Designing a minibinder against an anti-sigma factor antagonist

The starting design was a helical minibinder of 79 residues, with two of its helices lying against the target, an anti-sigma factor antagonist.

Target sequence: MKYTVEKTEKYVLFQLHEEKLTSITAPDLKTELVTLNAEGFNNIILNMTDVKYADSSGLSSILIGNRVCNNSGGLFVMCNVNDHVMKLLKISQLDTILTLLPTVEEGIDAVFLHEIQGDLEDEESAE

Starting binder: HKKSLKELAEELQDEFLEVILEIIVDKAEKMEDDDEEDEEELKKLWNDMQDEFEDIVEEYYENGDGSFADFLKKKLKNR

In silico complex, binder last:
């Protein structure tokens, strides 16, 4: 599976360089997302710029990535999703549970906002 | 060594989603543009299956044979 990973202190920028997210590539994507989360990266931005098509295996791997990030208190963001994949997400109602933003810059902003909200909640609970 | 119903449900959630998404994706690719009634039918199927997930897993746990995917496809065919 072709991809680029940029790890920062606050997030991972994961760019998938596959045109098709199918049963051939989806298991590898699932493994990488779960591994990154296990390494302590709770905020992942999945950049879908190069992805033209996804099937049920691809969508399932995305849901697993979203679940592991949310379970650790982080945020999973999808960016640059094309119209075809977006239609599939909407029909399956995955757009109601996934964080979908137009650009990576907006995804980074969402991660930082999410971190601020989490910090405020912790301060209120800790005392 | 037998798994609990809770453990089996956690393991099968991904396979459940993949089967349902396969049906939705296949139907969506065959739909004509602006067919709002068919889109609403697919959304209803998705919601109904999410509500039925635990009951379907329990039935498989008690009575299922073979793969969960085949079991689920048989149930959907009989709807």
């Amino acid at each position: 599976m072709k991809y680029t990973v940029e790890k920062t202190e606050k997030y991972v920028l994961f760019q998938l360089h596959e045109e098709k997210l199918t049963s051939i590539t989806a298991p590898d994507l699932k493994t990488e997302l779960v591994t990154l989360n296990a390494e302590g990266f709770n905020n992942i931005i999945l950049n879908m710029t190069d992805v033209k098509y996804a099937d049920s295996s691809g969508l399932s791997s995305i849901l697993i990535g979203n679940r592991v990030c949310n379970n650790s208190g982080g945020l999973f963001v999808m960016c640059n999703v094309n119209d075809h994949v977006m239609k599939l997400l909407k029909i399956s109602q995955l757009d109601t549970i996934l964080t979908l933003l137009p650009t990576v810059e907006e995804g980074i902003d969402a991660v930082f906002l999410h971190e601020i909200q989490g910090d405020l909640e912790d301060e209120e609970s800790a005392e | 060594h037998k798994k609990s119903l809770k453990e089996l449900a956690e393991e099968l959630q991904d396979e459940f989603l993949e089967v349902i998404l396969e049906i939705i994706v296949d139907k969506a690719e065959k739909m004509e543009d602006d067919d709002e009634e068919d889109e609403e039918e697919l959304k209803k199927l998705w919601n109904d299956m999410q509500d039925e997930f635990e009951d379907i897993v329990e039935e498989y746990y008690e009575n299922g044979d073979g793969s969960f995917a085949d079991f689920l496809k048989k149930k959907l065919k009989n709807r």

On the binder's first helix, Leu17 rested on target Leu63, Leu21 on Ser56 and Leu59, Ile24 on Ile91, and Val25 on Leu88. Binder Asp14 formed a salt bridge with target Arg67, and Glu29 hydrogen-bonded to Tyr53. From the second helix, Leu42, Lys43, Trp46 and Asn47 covered the target's stretch from Ile91 to Leu94.

All structures and binding outcomes here were computed, and none was measured. Each mutant was made from, and compared with, the best design so far, called the incumbent. Replacements always refer to the binder.

1. The replacement p.Asp26Lys left predicted binding about the same. Neither side chain kept steady contact with the target, which probably explains why reversing the charge mattered so little. The starting design remained the incumbent.

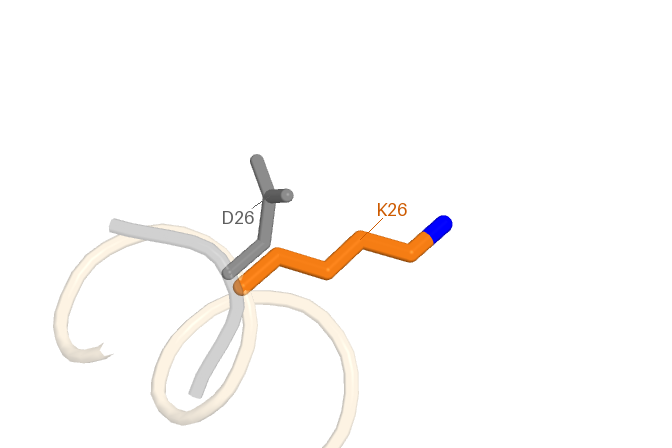
Position 26 in p.Asp26Lys, with the old side chain gray and the new one orange; target residues, blue in close-ups, are too distant to appear. Only one of the repeated predictions is pictured each time, with dashes for its possible hydrogen bonds; the text follows the consensus of the predictions, so the two can differ.

2. Together, p.Glu18Trp, p.Leu21Asn and p.Leu42Met were predicted to impair binding. Leu21 had lain against target Ser56 and Leu59, and Leu42 against Ile91, but the mutant could not be placed reliably. Putting a polar amide against Leu59 was a plausible cause, although no replacement was tested alone.

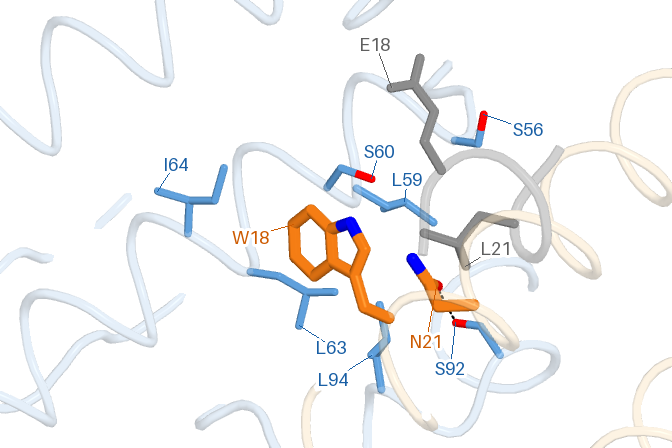
The replacements p.Leu21Asn and p.Glu18Trp near target Ser56, Leu59 and Leu63.

3. Combining p.Glu18Tyr, p.Glu22Ala and p.Ala28Glu made no clear difference to predicted binding. Tyr18 settled on target Ser56, and Glu28 reached Leu88 and formed a salt bridge with Lys87, while binder Trp46 lost touch with Leu94. The added contacts did not displace the incumbent.

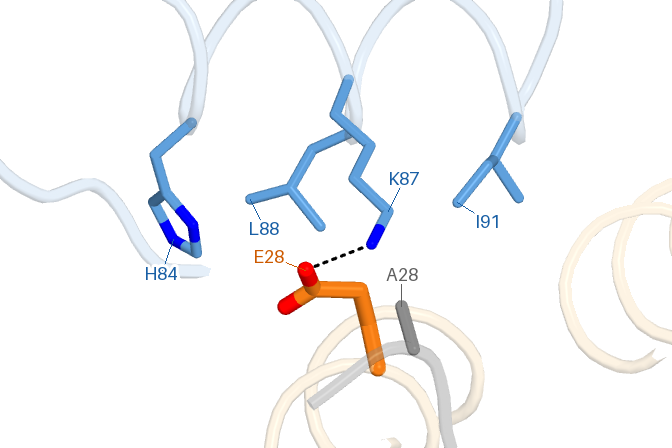
The replacement p.Ala28Glu beside target His84, Lys87, Leu88 and Ile91.

4. With p.Ala28Val alone, the modelled interface improved. Alanine had only grazed target Leu88 and Ile91, whereas valine packed against Leu88, presumably burying more nonpolar surface. Elsewhere, binder Glu39 met target Lys87, and binder Leu17 left Leu63. This mutant became the incumbent.

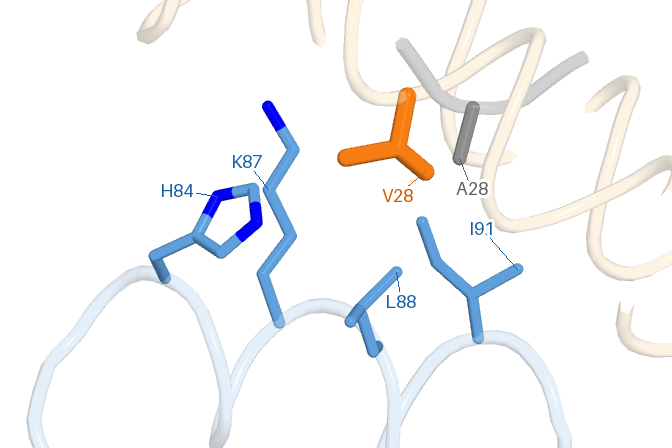
The replacement p.Ala28Val beside target Lys87, Leu88 and Ile91.

5. The replacement p.Trp46Asn was predicted to be helpful. Asparagine gave up tryptophan's packing on target Gln93 but still lay against Ser92 and hydrogen-bonded to its backbone. Binder Leu17 regained target Leu63, and Glu39 reached Ile91, suggesting that a smaller donor let the helices settle better. Asn46 was carried forward.

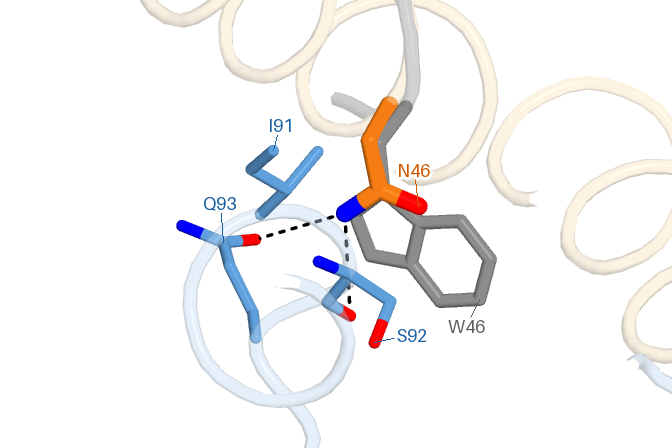
The replacement p.Trp46Asn near target Ile91, Ser92 and Gln93.

6. A mutant carrying p.Glu18Gln, p.Leu21Ala and p.Leu42Ile was much less likely to bind, by the model. No dependable bound arrangement emerged. Leu21 had covered target Ser56, Leu59 and Leu94, so alanine may have left a hollow there, though reshaping residue 42 against Ile91 could also have contributed.

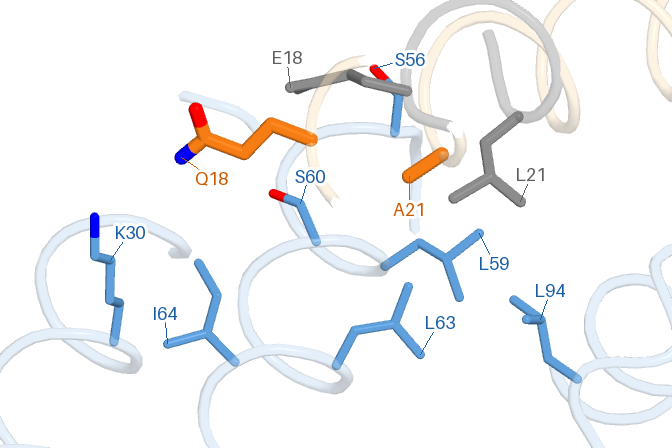
The replacements p.Leu21Ala and p.Glu18Gln near target Ser56, Leu59 and Leu94.

7. The set p.Glu10Gln, p.Glu22Asp and p.Glu39Ile gave a predicted gain. Asp22 hydrogen-bonded to target Ser56, which glutamate had only brushed. Ile39 kept the contact with Ile91, now nonpolar on both sides, and gave up a salt bridge to target Lys87, which binder Asp34 took over. Gln10 made no steady contact. Credit could not be divided, and all three entered the incumbent.

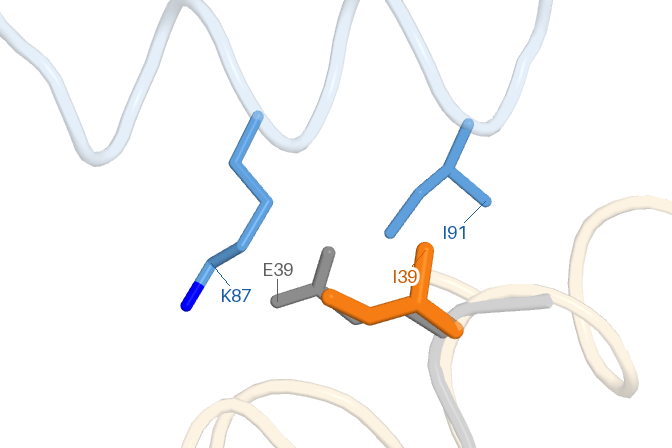
The replacement p.Glu39Ile beside target Lys87 and Ile91.

8. Introducing p.Leu17Ile, p.Ile24Tyr and p.Asp34Glu was predicted to impair binding severely. The original residues had engaged target Leu63, Ile91 with Ser92, and Lys87, respectively, and the mutant had no convincing position on the target. Tyrosine may have crowded the space beside Ile91, but the other replacements were not cleared.

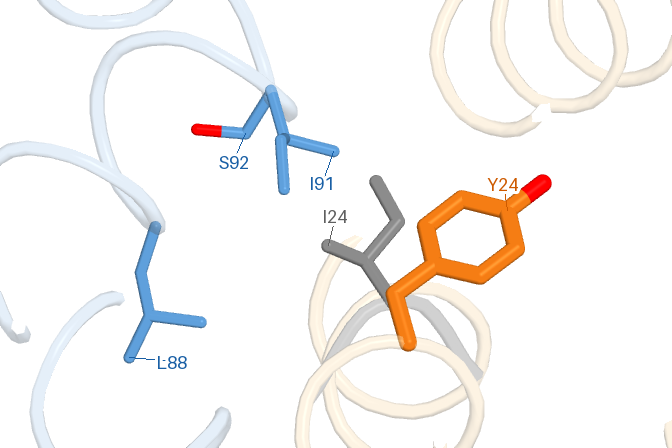
The replacement p.Ile24Tyr near target Leu88, Ile91 and Ser92.

9. With p.Ile20Lys, p.Val25Ile and p.Asn47Ser, the binder was more likely to bind, by the model. Ile25, one carbon larger than valine, added target Ser56 to its contacts with Asp55 and Leu88. Lys20 stayed clear of the target, and Ser47 lost the hydrogen bond to Gln93. Binder Gln10 reached target Arg67, while Ile24 left Ser92 and Glu29 left Tyr53. Fuller packing at position 25 was a possible reason for the gain, and all three were retained.

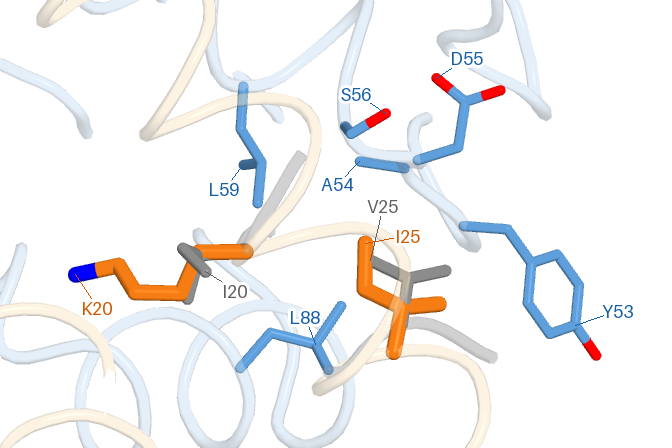
The replacements p.Val25Ile and p.Ile20Lys, with target Asp55, Ser56 and Leu88.

10. The replacement p.Ser67Thr was predicted to be harmless. This binder loop position had no lasting target contact with either side chain, and the incumbent stood.

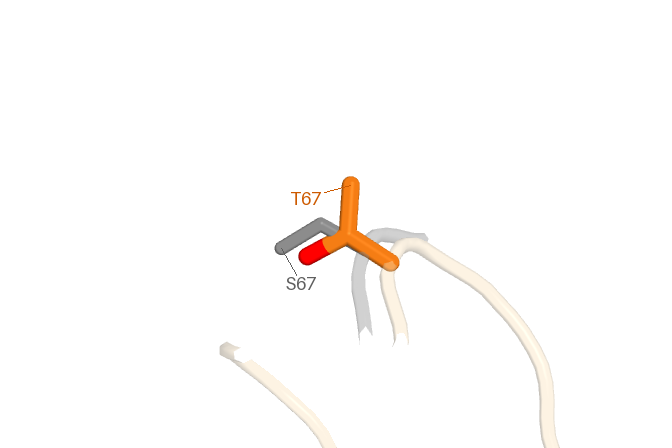
The replacement p.Ser67Thr, with no target residue close enough to draw.

11. Predicted binding was essentially unchanged by p.Glu41Arg. Although next in sequence to the binder's interface residue Leu42, neither glutamate nor arginine engaged the target. The replacement was not kept.

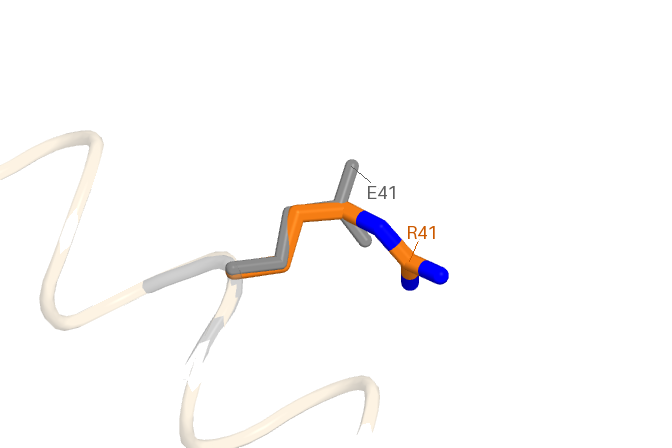
The replacement p.Glu41Arg, with no target residue nearby.

12. The replacement p.Glu15Gln brought neither a predicted gain nor a loss. It removed a charge from a first-helix position with no steady target contact before or after, and was set aside.

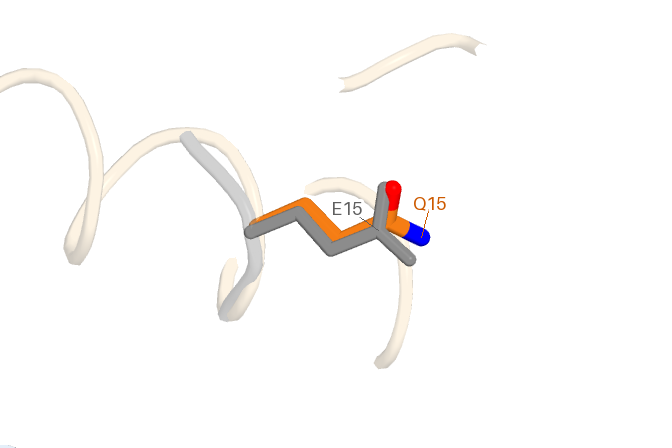
The replacement p.Glu15Gln, too far from the target for any of its residues to appear.

13. Combining p.Ile24Trp, p.Leu42Met and p.Lys43Phe produced a large predicted loss. All three original side chains had rested on target Ile91, and the model could no longer seat the binder with confidence. Two new aromatic side chains probably overfilled the space around that residue.

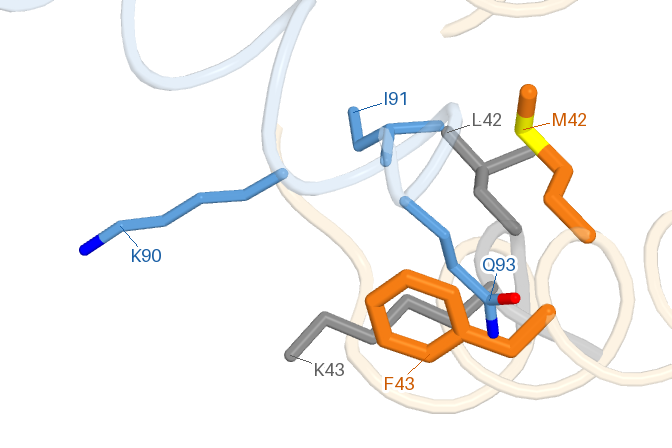
The replacements p.Lys43Phe and p.Leu42Met near target Lys90, Ile91 and Gln93.

14. On its own, p.Leu21Tyr was predicted to be harmful. Tyrosine kept leucine's contacts with target Ser56, Leu59 and Leu94 and added Ser92. Binder Lys43 and Asn46 also gained contacts, with target Lys90 and Gln93, but Gln10 left Arg67 and Leu17 left Leu63. The larger ring may have levered the early part of the first helix away.

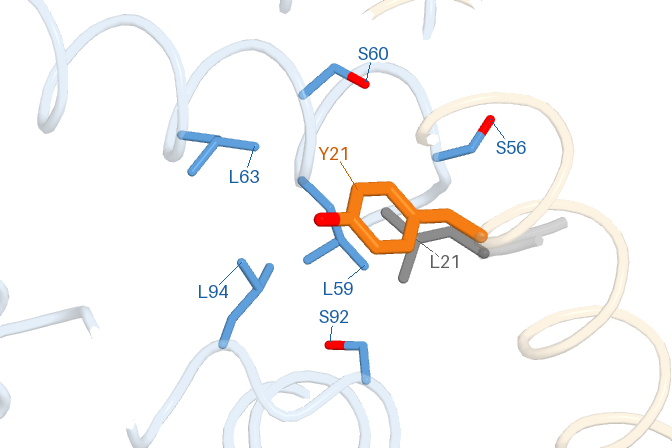
The replacement p.Leu21Tyr among target Ser56, Leu59, Leu63, Ser92 and Leu94.

15. With p.Asp14Glu, p.Glu18His and p.Ile39Trp, the modelled interface deteriorated sharply. Glu14 lay on target Ile64 instead of pairing with Arg67. His18 hydrogen-bonded to Ser56 where glutamate had bonded to Ser57, and Trp39 spread over Lys87 and Ile91. Binder Gln10 and Asp34 lost their packing on target Arg67 and Lys87. Disruption around these two positive charges may have outweighed the new contacts.

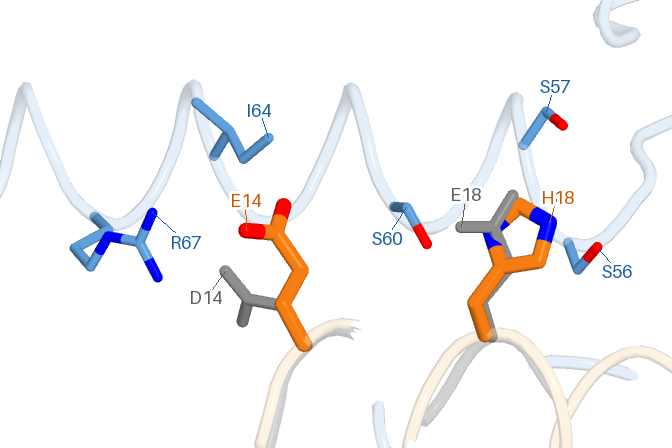
The replacements p.Glu18His and p.Asp14Glu near target Ser56, Ser57, Ile64 and Arg67.

16. The mutant with p.Asp14Asn, p.Glu18Ser and p.Leu21Phe was less likely to bind, by the model. Neutral Asn14 lost the salt bridge to target Arg67, and short Ser18 lost the hydrogen bond to Ser57. Phe21 additionally reached Leu63 and Ser92, but, as with tyrosine, binder Gln10 and Leu17 left their partners. Both the lost polar bonds and the ring's bulk could have contributed.

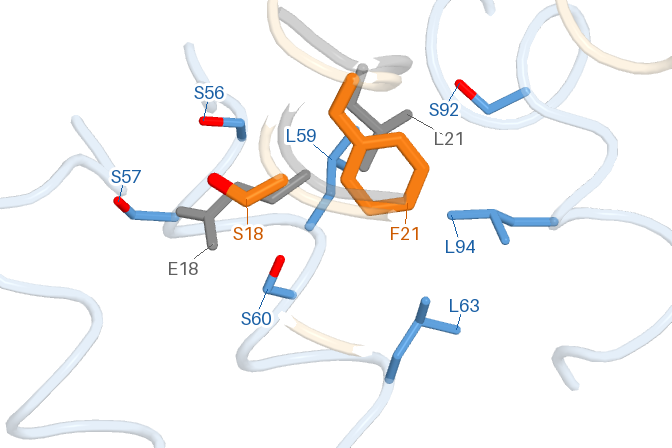
The replacements p.Leu21Phe and p.Glu18Ser near target Ser56, Ser57, Leu59 and Leu63.

17. Together, p.Gln10Asn, p.Asp22Glu and p.Ile25Lys gave a predicted loss. The shorter Asn10 no longer hydrogen-bonded to target Arg67, and the longer Glu22 lost its bond to Ser56. Lys25 kept Asp55 and Leu88 but not Ser56, and binder Asp34 stopped packing against target Lys87. Side-chain length seemed to matter for the polar contacts, though the charge introduced beside Leu88 may also have hurt.

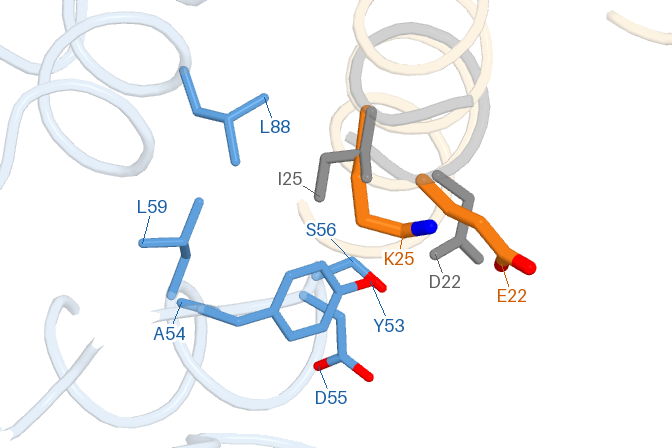
The replacements p.Ile25Lys and p.Asp22Glu near target Asp55, Ser56 and Leu88.

18. The replacement p.Tyr61Leu had no clear effect on predicted binding. Neither side chain at this second-helix position held a target contact, and the incumbent kept tyrosine.

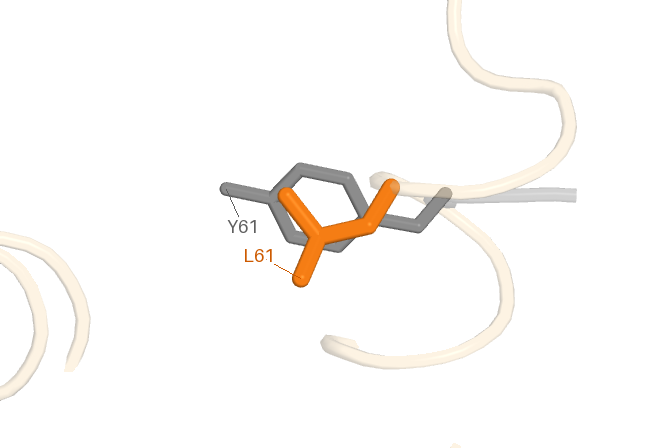
The replacement p.Tyr61Leu, with no target residue in drawing range.

19. With p.Leu72Ala, predicted binding stayed level, and the incumbent stood. This third-helix position did not engage the target in either form. Binder Glu18 switched its hydrogen bond from target Ser57 to Ser60, and Ile24 regained Ser92, shifts that the distant replacement did not readily explain.

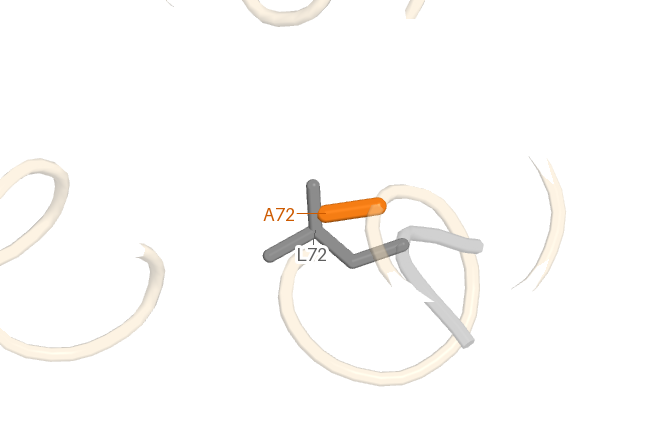
The replacement p.Leu72Ala, with no target residue alongside it.

The best design overall was mutant 9, which carried p.Glu10Gln, p.Ile20Lys, p.Glu22Asp, p.Val25Ile, p.Ala28Val, p.Glu39Ile, p.Trp46Asn and p.Asn47Ser. It was predicted to bind far better than the starting design, with a confidently modelled interface.

Final binder: HKKSLKELAQELQDEFLEVKLDIIIDKVEKMEDDDEEDIEELKKLNSDMQDEFEDIVEEYYENGDGSFADFLKKKLKNR

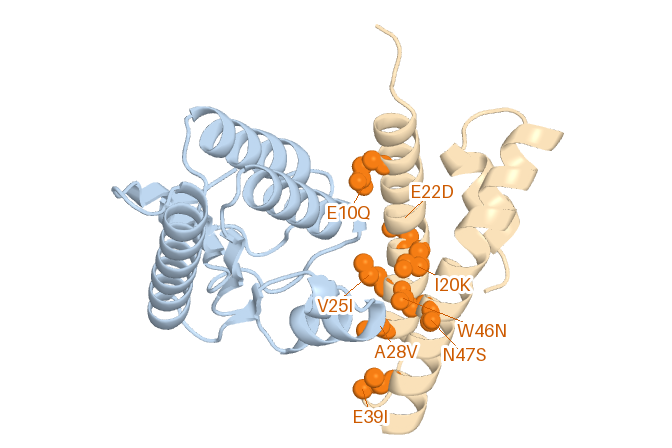
The whole final complex, with the target pale blue, the binder pale orange and side chains that differ from the start as orange spheres.

The predictions favored a core of medium-sized aliphatic side chains on the binder: Leu17 against target Leu63, Leu21 against Leu59 and Leu94, Ile25 and Val28 against Leu88, and Ile24, Ile39 and Leu42 around Ile91, joined by Lys43. Around that core they favored polar groups of suitable reach: binder Gln10 and Asp14 for target Arg67, Glu18 and Asp22 for Ser57 and Ser56, Asp34 for Lys87, and compact Asn46 for the backbone of Ser92. Among the gains, only Val28 and Asn46 were established singly.

The predictions argued against aromatic rings at binder positions 21, 24, 39 and 43, a small or polar residue at 21, lysine at 25, and loss of the Asp14 salt bridge, although only tyrosine at 21 was tested alone. Single replacements away from the interface changed little. In the model, this target favored side chains that fitted without displacing their neighbors over those that merely touched more of it.